A tryptophan, flanked by leucines on a β-strand, was the most distinctive residue of the site that a nanobody was modelled to cover on the ribosomal silencing factor RsfS from Synergistales. Structures and outcomes alike were computed rather than measured, with each substitution judged by how a predicted interface responded.

Target sequence: MRTSKSADFSKIVDILSDRHGGKIAVISLAGQSTIADHFVLVTAKSDIHMRTLKDYVTDYLEEQEISYSVEGENSRLWILIDAKDVVVNIFSRKGREFYRLESIWADAPIEYFGGEESEEGADI

Starting nanobody: QVQLQESGGGLVQAGGSLRLSCVASGRTSGLPLMVWFRQAPGKERKFVAAIASGSAFYAESVKGRFTISRDNAKNTVHLQMNSLKPEDTAVYYCHSLSMEEPESYWGKGTQVTVSS

Folding the sequences together gives this model.
Amino acid sequence: MRTSKSADFSKIVDILSDRHGGKIAVISLAGQSTIADHFVLVTAKSDIHMRTLKDYVTDYLEEQEISYSVEGENSRLWILIDAKDVVVNIFSRKGREFYRLESIWADAPIEYFGGEESEEGADI
Amino acid sequence: QVQLQESGGGLVQAGGSLRLSCVASGRTSGLPLMVWFRQAPGKERKFVAAIASGSAFYAESVKGRFTISRDNAKNTVHLQMNSLKPEDTAVYYCHSLSMEEPESYWGKGTQVTVSS
């Protein structure tokens, strides 16, 4: 019986991409484990889309029996899913532009997935 | 509406240790990510370590020597710095991001000086 497993960040990226998450970025950081930890960033098109992306990610984690916590579940700017070796950050467009989490780790490797197509129809 | 206060800096010989603390006060709910940065003289601020709920992340240059930890009951984040090197000399800043409002917060910084 598996009681604890590491999240596969590439599978999470696939999930987010399949559900039309925009500006997907993965920041590779030195974590506490023997493998690199990853911050996954994604931009959602709406409040509903933020929650949809969150639900698909947490469903995956539950199916894999991976422990996680969620911060900002009702936020309209930023939802954070902490799954040990992977932290998933789901932003609104406004949240992505304000927080600019990429700049926190300017020296860390960042890989981008997909295009910037989610930026259409900017909110005020 | 959140104030961050660092403490624990000082002068230490190379190979020594220091423990930094950052206490958050005010409206501290919704601070899921706490970050330590440092700024050496004449250089840009650089990431040192971050902690989410319980997951910790480090710059490559400090991995294995520094440990970040969090005490949510006291709204405090610590940075245990071991095996210090002169290159670790910098002002260390605590940084936090509010997910409930589009706000970010910086402490005033605490000086760490490592002599050879």
């Amino acid at each position: 019986m598996r009681t604890s497993k590491s999240a596969d960040f590439s599978k999470i990226v696939d999930i987010l991409s399949d559900r039309h998450g925009g500006k997907i970025a993965v920041i590779s950081l030195a974590g506490q484990s023997t493998i690199a930890d990853h911050f996954v960033l994604v931009t959602a098109k709406s409040d509903i889309h933020m929650r949809t992306l969150k639900d698909y990610v947490t469903d995956y984690l539950e199916e894999q029996e991976i422990s996680y916590s969620v911060e900002g579940e009702n936020s309209r700017l930023w939802i954070l899913i902490d799954a040990k070796d992977v932290v998933v950050n789901i932003f609104s467009r406004k949240g992505r532009e304000f927080y600019r989490l990429e700049s926190i780790w300017a020296d860390a490797p960042i890989e981008y997935f997909g295009g910037e197509e989610s930026e259409e129809g900017a909110d005020i | 509406q959140v104030q961050l206060q660092e403490s624990g800096g000082g002068l230490v010989q190379a190979g020594g240790s220091l423990r930094l603390s950052c206490v958050a006060s005010g409206r501290t709910s919704g601070l899921p990510l706490m970050v330590w940065f440092r700024q050496a003289p004449g250089k840009e601020r650089k990431f040192v370590a971050a902690i989410a709920s319980g997951s910790a992340f480090y710059a490559e240059s400090v991995k294995g020597r520094f440990t970040i930890s969090r005490d949510n009951a006291k709204n405090t984040v610590h940075l245990q710095m071991n095996s210090l090197k002169p290159e670790d000399t910098a002002v260390y800043y605590c940084h936090s991001l509010s997910m409930e409002e589009p706000e970010s917060y910086w402490g005033k910084g605490t000086q760490v000086t490592v002599s050879s």

Numbering ran sequentially along each chain, without an antibody scheme. The binder's CDR1 and CDR3 met at that tryptophan, the target's W78, while CDR2 reached the target's D82 and the loop around A30. Below, substituted residues belong to the binder and their partners to the target.

## Mutant 1: G54S, Y58F, P102L

In CDR2, G54 hydrogen-bonded through its backbone to D82, and Y58 to the backbone of A30. In CDR3, P102 rested on L77 and F98. If all three substitutions went ahead, the model predicted, the starting design would be outperformed, so this mutant became the running best.

The backbone bonds survived, F58 added Q32, and L102 extended to Y99. Broader nonpolar contact may have helped, although no single substitution could be credited.

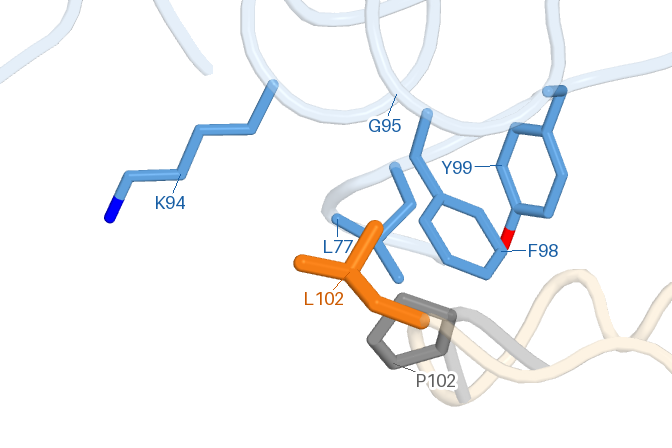
P102L beside the target's L77, F98 and Y99, with the old side chain gray, the new orange and target residues blue. Each close-up shows one of several predicted models, with close polar atoms joined by dashes; only those that persist from model to model count as bonds in the text.

## Mutant 2: L33I, A56V, L102Y

L33 in CDR1 lay against F39, W78 and L101, A56 grazed the A30 loop, and L102 covered L77, F98 and Y99. Together, these substitutions worsened predicted binding greatly.

I33 kept W78 but exchanged F39 and L101 for L80, V56 met I35, and Y102 traded Y99 for K94. The binder's S53 lost its backbone bond to D82. Branching near the backbone may have fitted poorly at position 33.

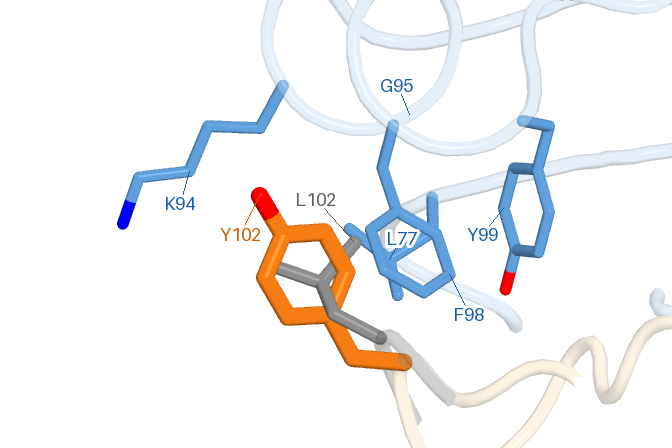
L102Y near the target's L77, K94, F98 and Y99.

## Mutant 3: V35Y

V35 in CDR1 only brushed I104. Following its substitution, predicted binding was reduced.

The tyrosine reached I104 and W105, but the binder's L33, A50 and A52 lost L101, W105 and L80, respectively. The large ring probably gained its contacts by displacing its neighbours.

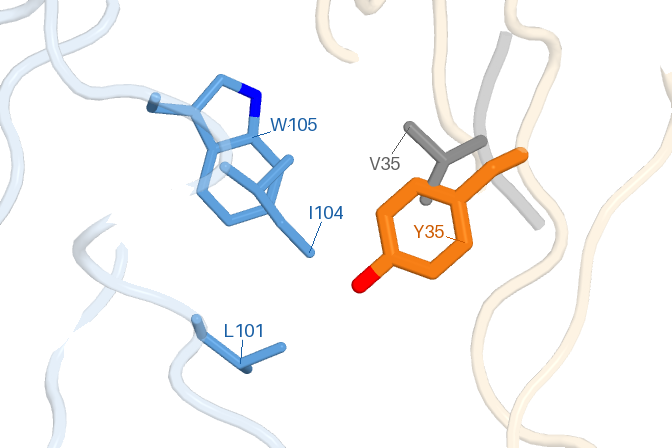
V35Y with the target's L101, I104 and W105.

## Mutant 4: S98T, M99L, L102P

In CDR3, the backbone of S98 bonded to Y99, M99 lay across E71, G72 and W78, and L102 touched L77, F98 and Y99. Introduced together, the substitutions were a setback for modelled binding.

T98 and L99 preserved the old contacts, whereas proline gave up Y99, and the binder's A50 left W105. Thinner coverage of the target's helical residues was one possible cause.

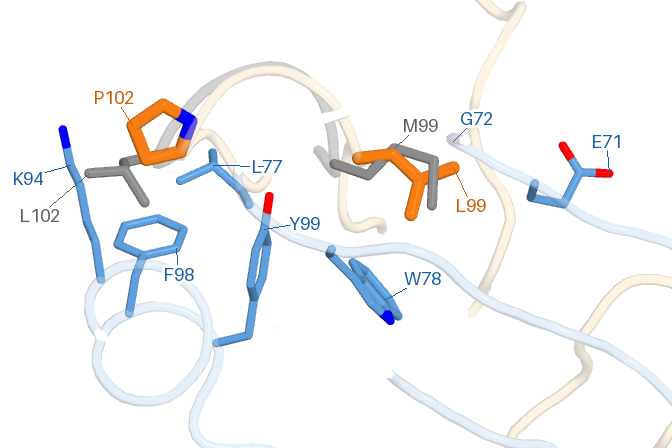
M99L and L102P by the target's E71, W78, L77 and F98.

## Mutant 5: A50D

The binder was altered at A50, a CDR2 residue resting on W105. Its predicted grip was thereby severely loosened.

The model could no longer place the binder reliably. A carboxylate pressed against an indole ring would shed water with little compensation, which probably explained the result.

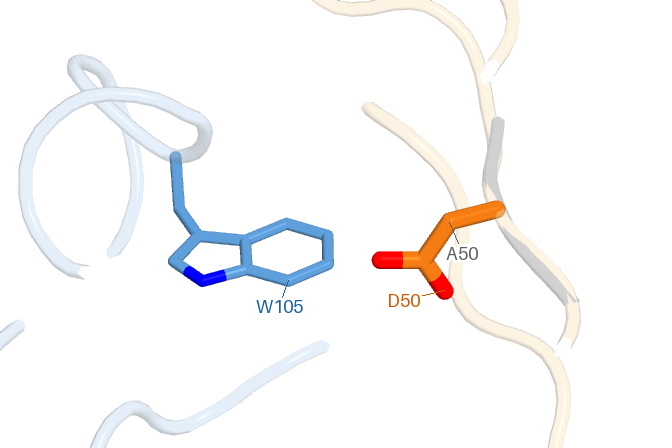
A50D laid onto the earlier design's pose, beside the target's W105.

## Mutant 6: S55N, A56Y, L102V

S55 hydrogen-bonded to D82 and the backbone of K84, A56 skimmed the A30 loop, and L102 sat on L77, F98 and Y99. With these substitutions, the binder was predicted to hold the target far less firmly.

N55 kept a bond to D82 but lost K84, turning toward I35, A36 and V87. Y56 bonded to T34, V102 exchanged Y99 for K94, and the binder's L33 left F39 and L101. Larger CDR2 residues may have shifted the binder off its hydrophobic footing.

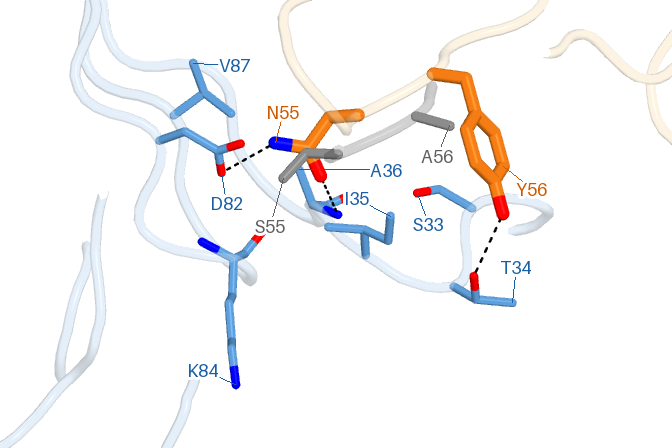
S55N and A56Y among the target's T34, I35, D82 and K84.

## Mutant 7: L33V, F57K, L102Y

L33 and CDR2's F57 both touched F39, with L33 also on W78 and L101, and F57 on L29, V87 and W105. L102 lay over L77, F98 and Y99. If these substitutions went ahead, the running best was expected to remain much the better binder.

No dependable arrangement of the complex emerged. Putting a charged lysine into a hydrophobic patch was a plausible cause, though its effect was not isolated.

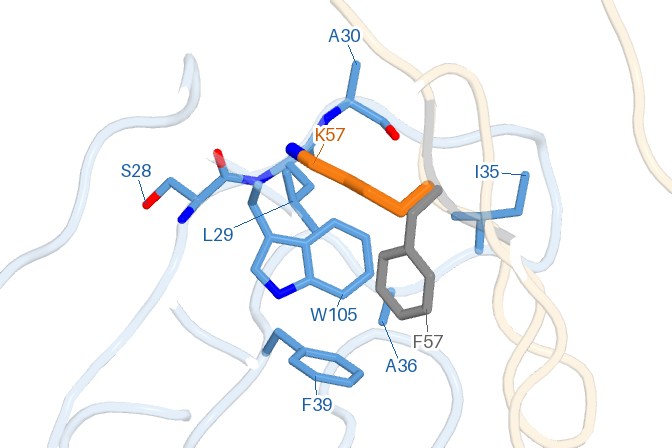
F57K laid onto the earlier design's pose, near the target's L29, F39 and W105.

## Mutant 8: L33M, A56D, F58Q

L33 contacted F39, W78 and L101, A56 lay at the edge of the A30 loop, and F58 bonded to A30 and leaned on Q32. This combination worsened computed binding.

M33 retained F39 and W78 and swapped L101 for W105, but Q58 lost the backbone bond and D56 came near the like-charged D37. The two polar CDR2 substitutions seemed the likelier burden.

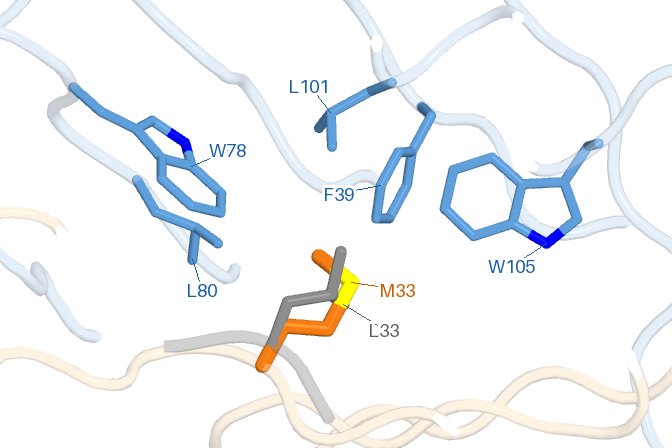
L33M among the target's F39, W78, L101 and W105.

## Mutant 9: L97A

L97 in CDR3 touched W78 and Y99. Following its shortening to alanine, predicted binding was enhanced, and the mutant became the running best.

A97 kept only Y99. The binder's S104 gained F98, while its L33 and A50 lost L101 and W105. The contacts alone did not explain the gain, but a smaller side chain may have let CDR3 settle more comfortably.

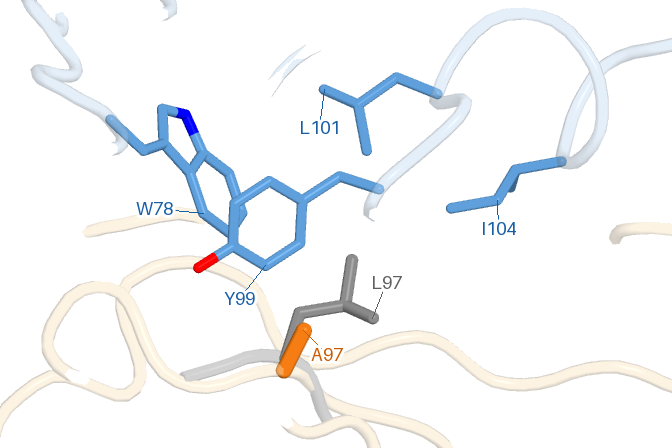
L97A beside the target's W78 and Y99.

## Mutant 10: S53E, A97S, L102V

S53 in CDR2 hydrogen-bonded to S69 and E71, A97 touched Y99, and L102 now lay on L77, K94 and F98. Introduced into the running best, these substitutions were a major setback for predicted binding.

S97 and V102 kept their partners. E53, however, lost the serine's bonds to S69 and E71 and brought a negative charge close to E71, while the binder's L33 left F39. Repulsion in place of hydrogen bonding was the likeliest explanation.

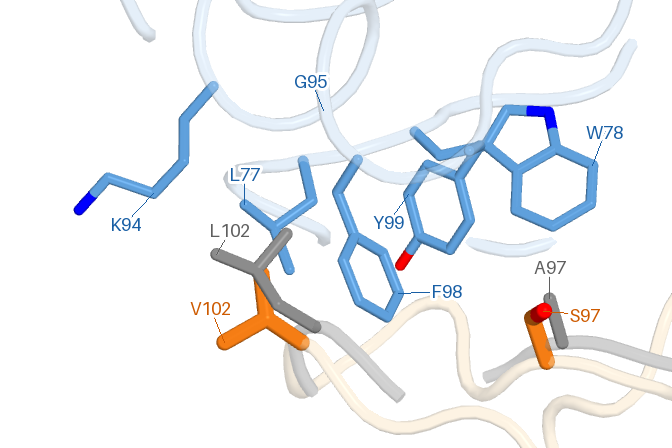
L102V and A97S near the target's L77, K94, F98 and Y99.

## Mutant 11: A97S, S98Y, E103R

The binder was altered in CDR3, where A97 touched Y99, S98 bonded to it, and E103 hardly reached F98 and Y99. Its modelled grip stayed about as it was, and the running best was retained.

S97 remained small and in contact, Y98 kept the backbone bond, and R103 stayed peripheral. Positions 98 and 103 apparently asked little of their side chains.

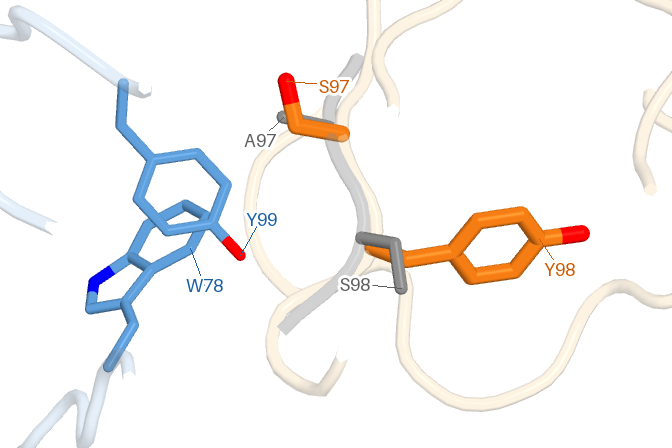
A97S and S98Y with the target's W78 and Y99.

## Mutant 12: L33F

L33 now nestled against F39, W78 and W105. With phenylalanine there, the binder held the target far less firmly in the prediction.

The ring touched F39, W78 and L80, but the binder's P32 lost L80, and its S53 and S55 lost their backbone bonds to D82. The rigid ring was probably too bulky for this pocket and pushed CDR2 out of position.

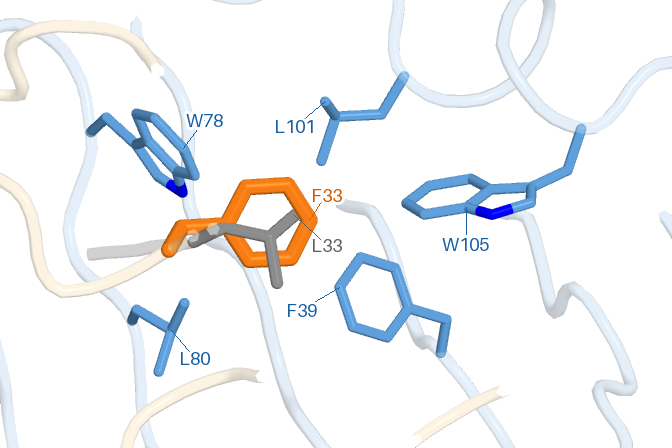
L33F amid the target's F39, W78, L80 and W105.

## Mutant 13: F58Y, L102P, E103G

F58 bonded to A30 and lay along G31 and Q32, L102 touched L77, K94 and F98, and E103 made only glancing contact. If these substitutions went ahead, the running best would stay the better binder, according to the model.

Y58 lost G31, P102 lost K94, and the binder's E101 no longer bonded to Y99. Adjacent proline and glycine may have reshaped the CDR3 backbone.

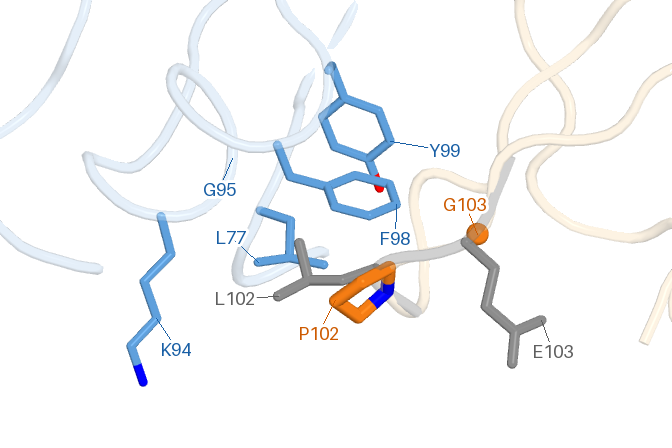
L102P and E103G near the target's L77, K94, F98 and Y99.

## Mutant 14: A52P, S54T, L102N

In CDR2, A52 touched L80 and S54 bonded through its backbone to D82, while L102 covered L77, K94 and F98. These substitutions sharply worsened predicted binding.

P52 kept L80, but T54 lost the bond and N102 retained only L77. The binder's P32 also left W78 and L80, and its L33 left F39. A distorted CDR2 turn could have unseated CDR1, though the loss at position 102 may have contributed.

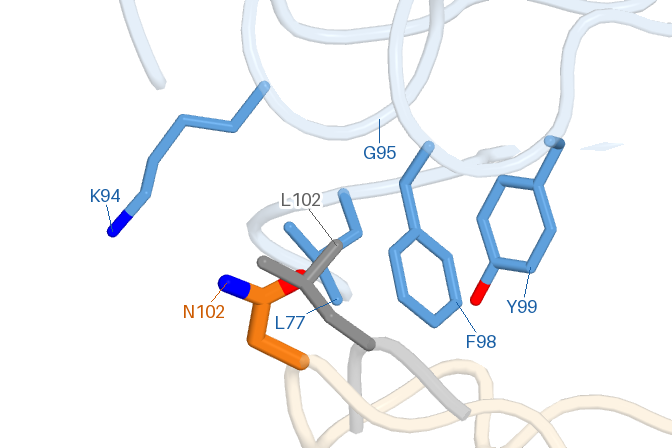
L102N beside the target's L77, K94 and F98.

## Mutant 15: F58V, A97V, S98A

F58 lined A30, G31 and Q32, while A97 and S98 both engaged Y99. Following these substitutions, computed binding was reduced, despite new hydrogen bonds to the target's G31 and Q32.

V58 and A98 kept their backbone bonds, but V58 lost G31. V97 restored the W78 contact that leucine had made, consistent with renewed crowding at position 97.

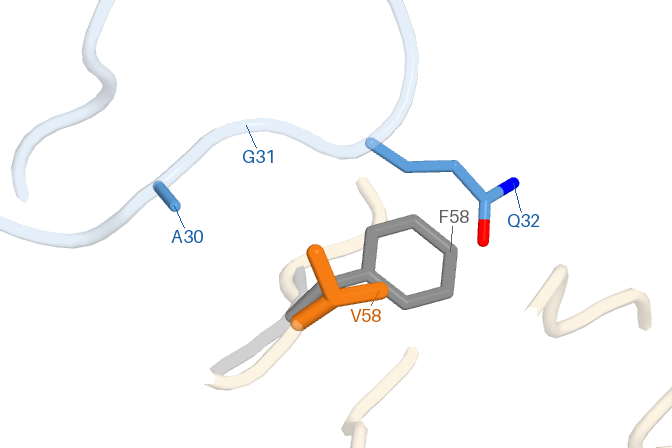
F58V along the target's A30, G31 and Q32.

## Mutant 16: P32G, F57Y, L102I

P32 in CDR1 sat on E71, W78 and L80, F57 on L29, D37, F39 and V87, and L102 on L77, K94 and F98. Introduced together, these substitutions set predicted binding back.

Y57 and I102 kept their partners, but G32 scarcely reached the target. Removing the proline ring probably cost both contact with W78 and loop rigidity.

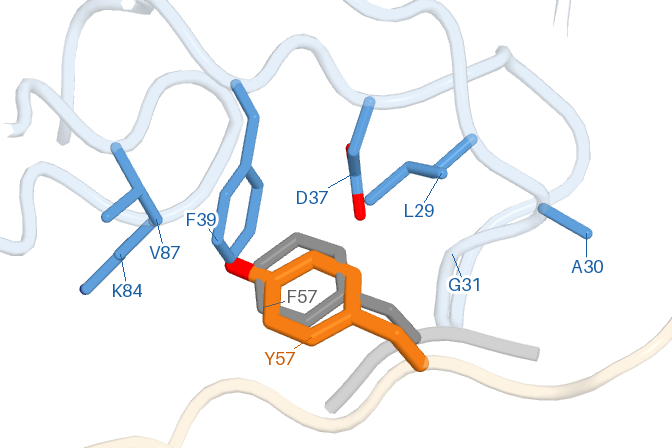
F57Y among the target's L29, D37, F39 and V87.

## Mutant 17: M99Q, E100Y, L102E

The binder was altered along CDR3, where M99 lay on E71, G72, W78 and I79, E100 grazed L77, and L102 touched L77, K94 and F98. Its predicted grip was thereby tightened, making this the running best.

Q99 stayed against E71 and W78 while hydrogen-bonding to the backbones of E71, G72 and W78. Y100 rested on S75, and E102 on K94 and F98, with no salt bridge evident. Glutamine's amide, satisfying backbone groups as methionine could not, offered the clearest explanation, although it was never tested alone.

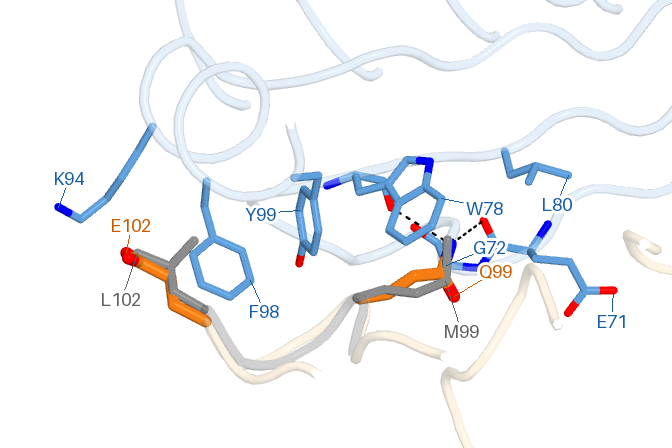
M99Q and L102E with the target's E71, G72, W78, K94 and F98.

## What the target asked of a binder

Mutant 17 was the best design overall, predicted to bind far better than the start through a confidently modelled interface. It carried G54S, Y58F, L97A, M99Q, E100Y and, by way of leucine, P102E.

Final nanobody: QVQLQESGGGLVQAGGSLRLSCVASGRTSGLPLMVWFRQAPGKERKFVAAIASSSAFFAESVKGRFTISRDNAKNTVHLQMNSLKPEDTAVYYCHSASQYEEESYWGKGTQVTVSS

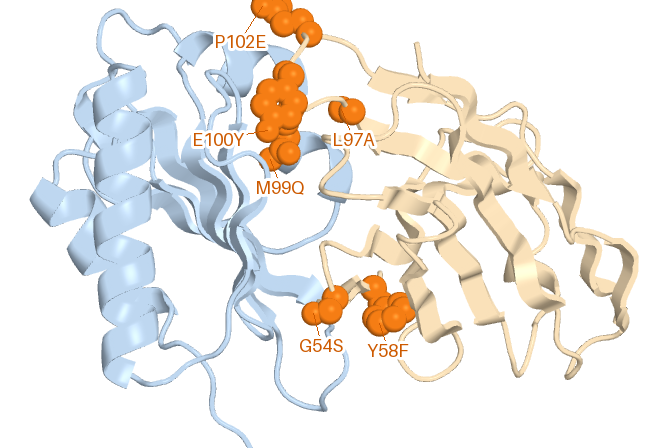
The final complex, with the target pale blue, the binder pale orange and side chains differing from the start as orange spheres.

The predictions favored a closely fitted hydrophobic centre, with the binder's P32 and L33 against the target's W78, and its L33 and F57 against the target's F39. They favored small CDR2 residues, particularly serines at binder positions 53 to 55 bonding to the target's S69, E71, D82 and K84, and phenylalanine at 58 along the target's A30 loop.

In CDR3, the preferred design had a small residue at 97 and a backbone-binding glutamine at 99, accompanied by tyrosine at 100 and glutamate at 102. Position 102 never changed alone, so its preference remained uncertain.

The predictions argued against aromatic bulk at binder positions 33 and 35 and a negative charge at 50. Less directly, they disfavored an acid at 53 and a lysine at 57. Extra contacts were a poor bargain when they displaced existing ones.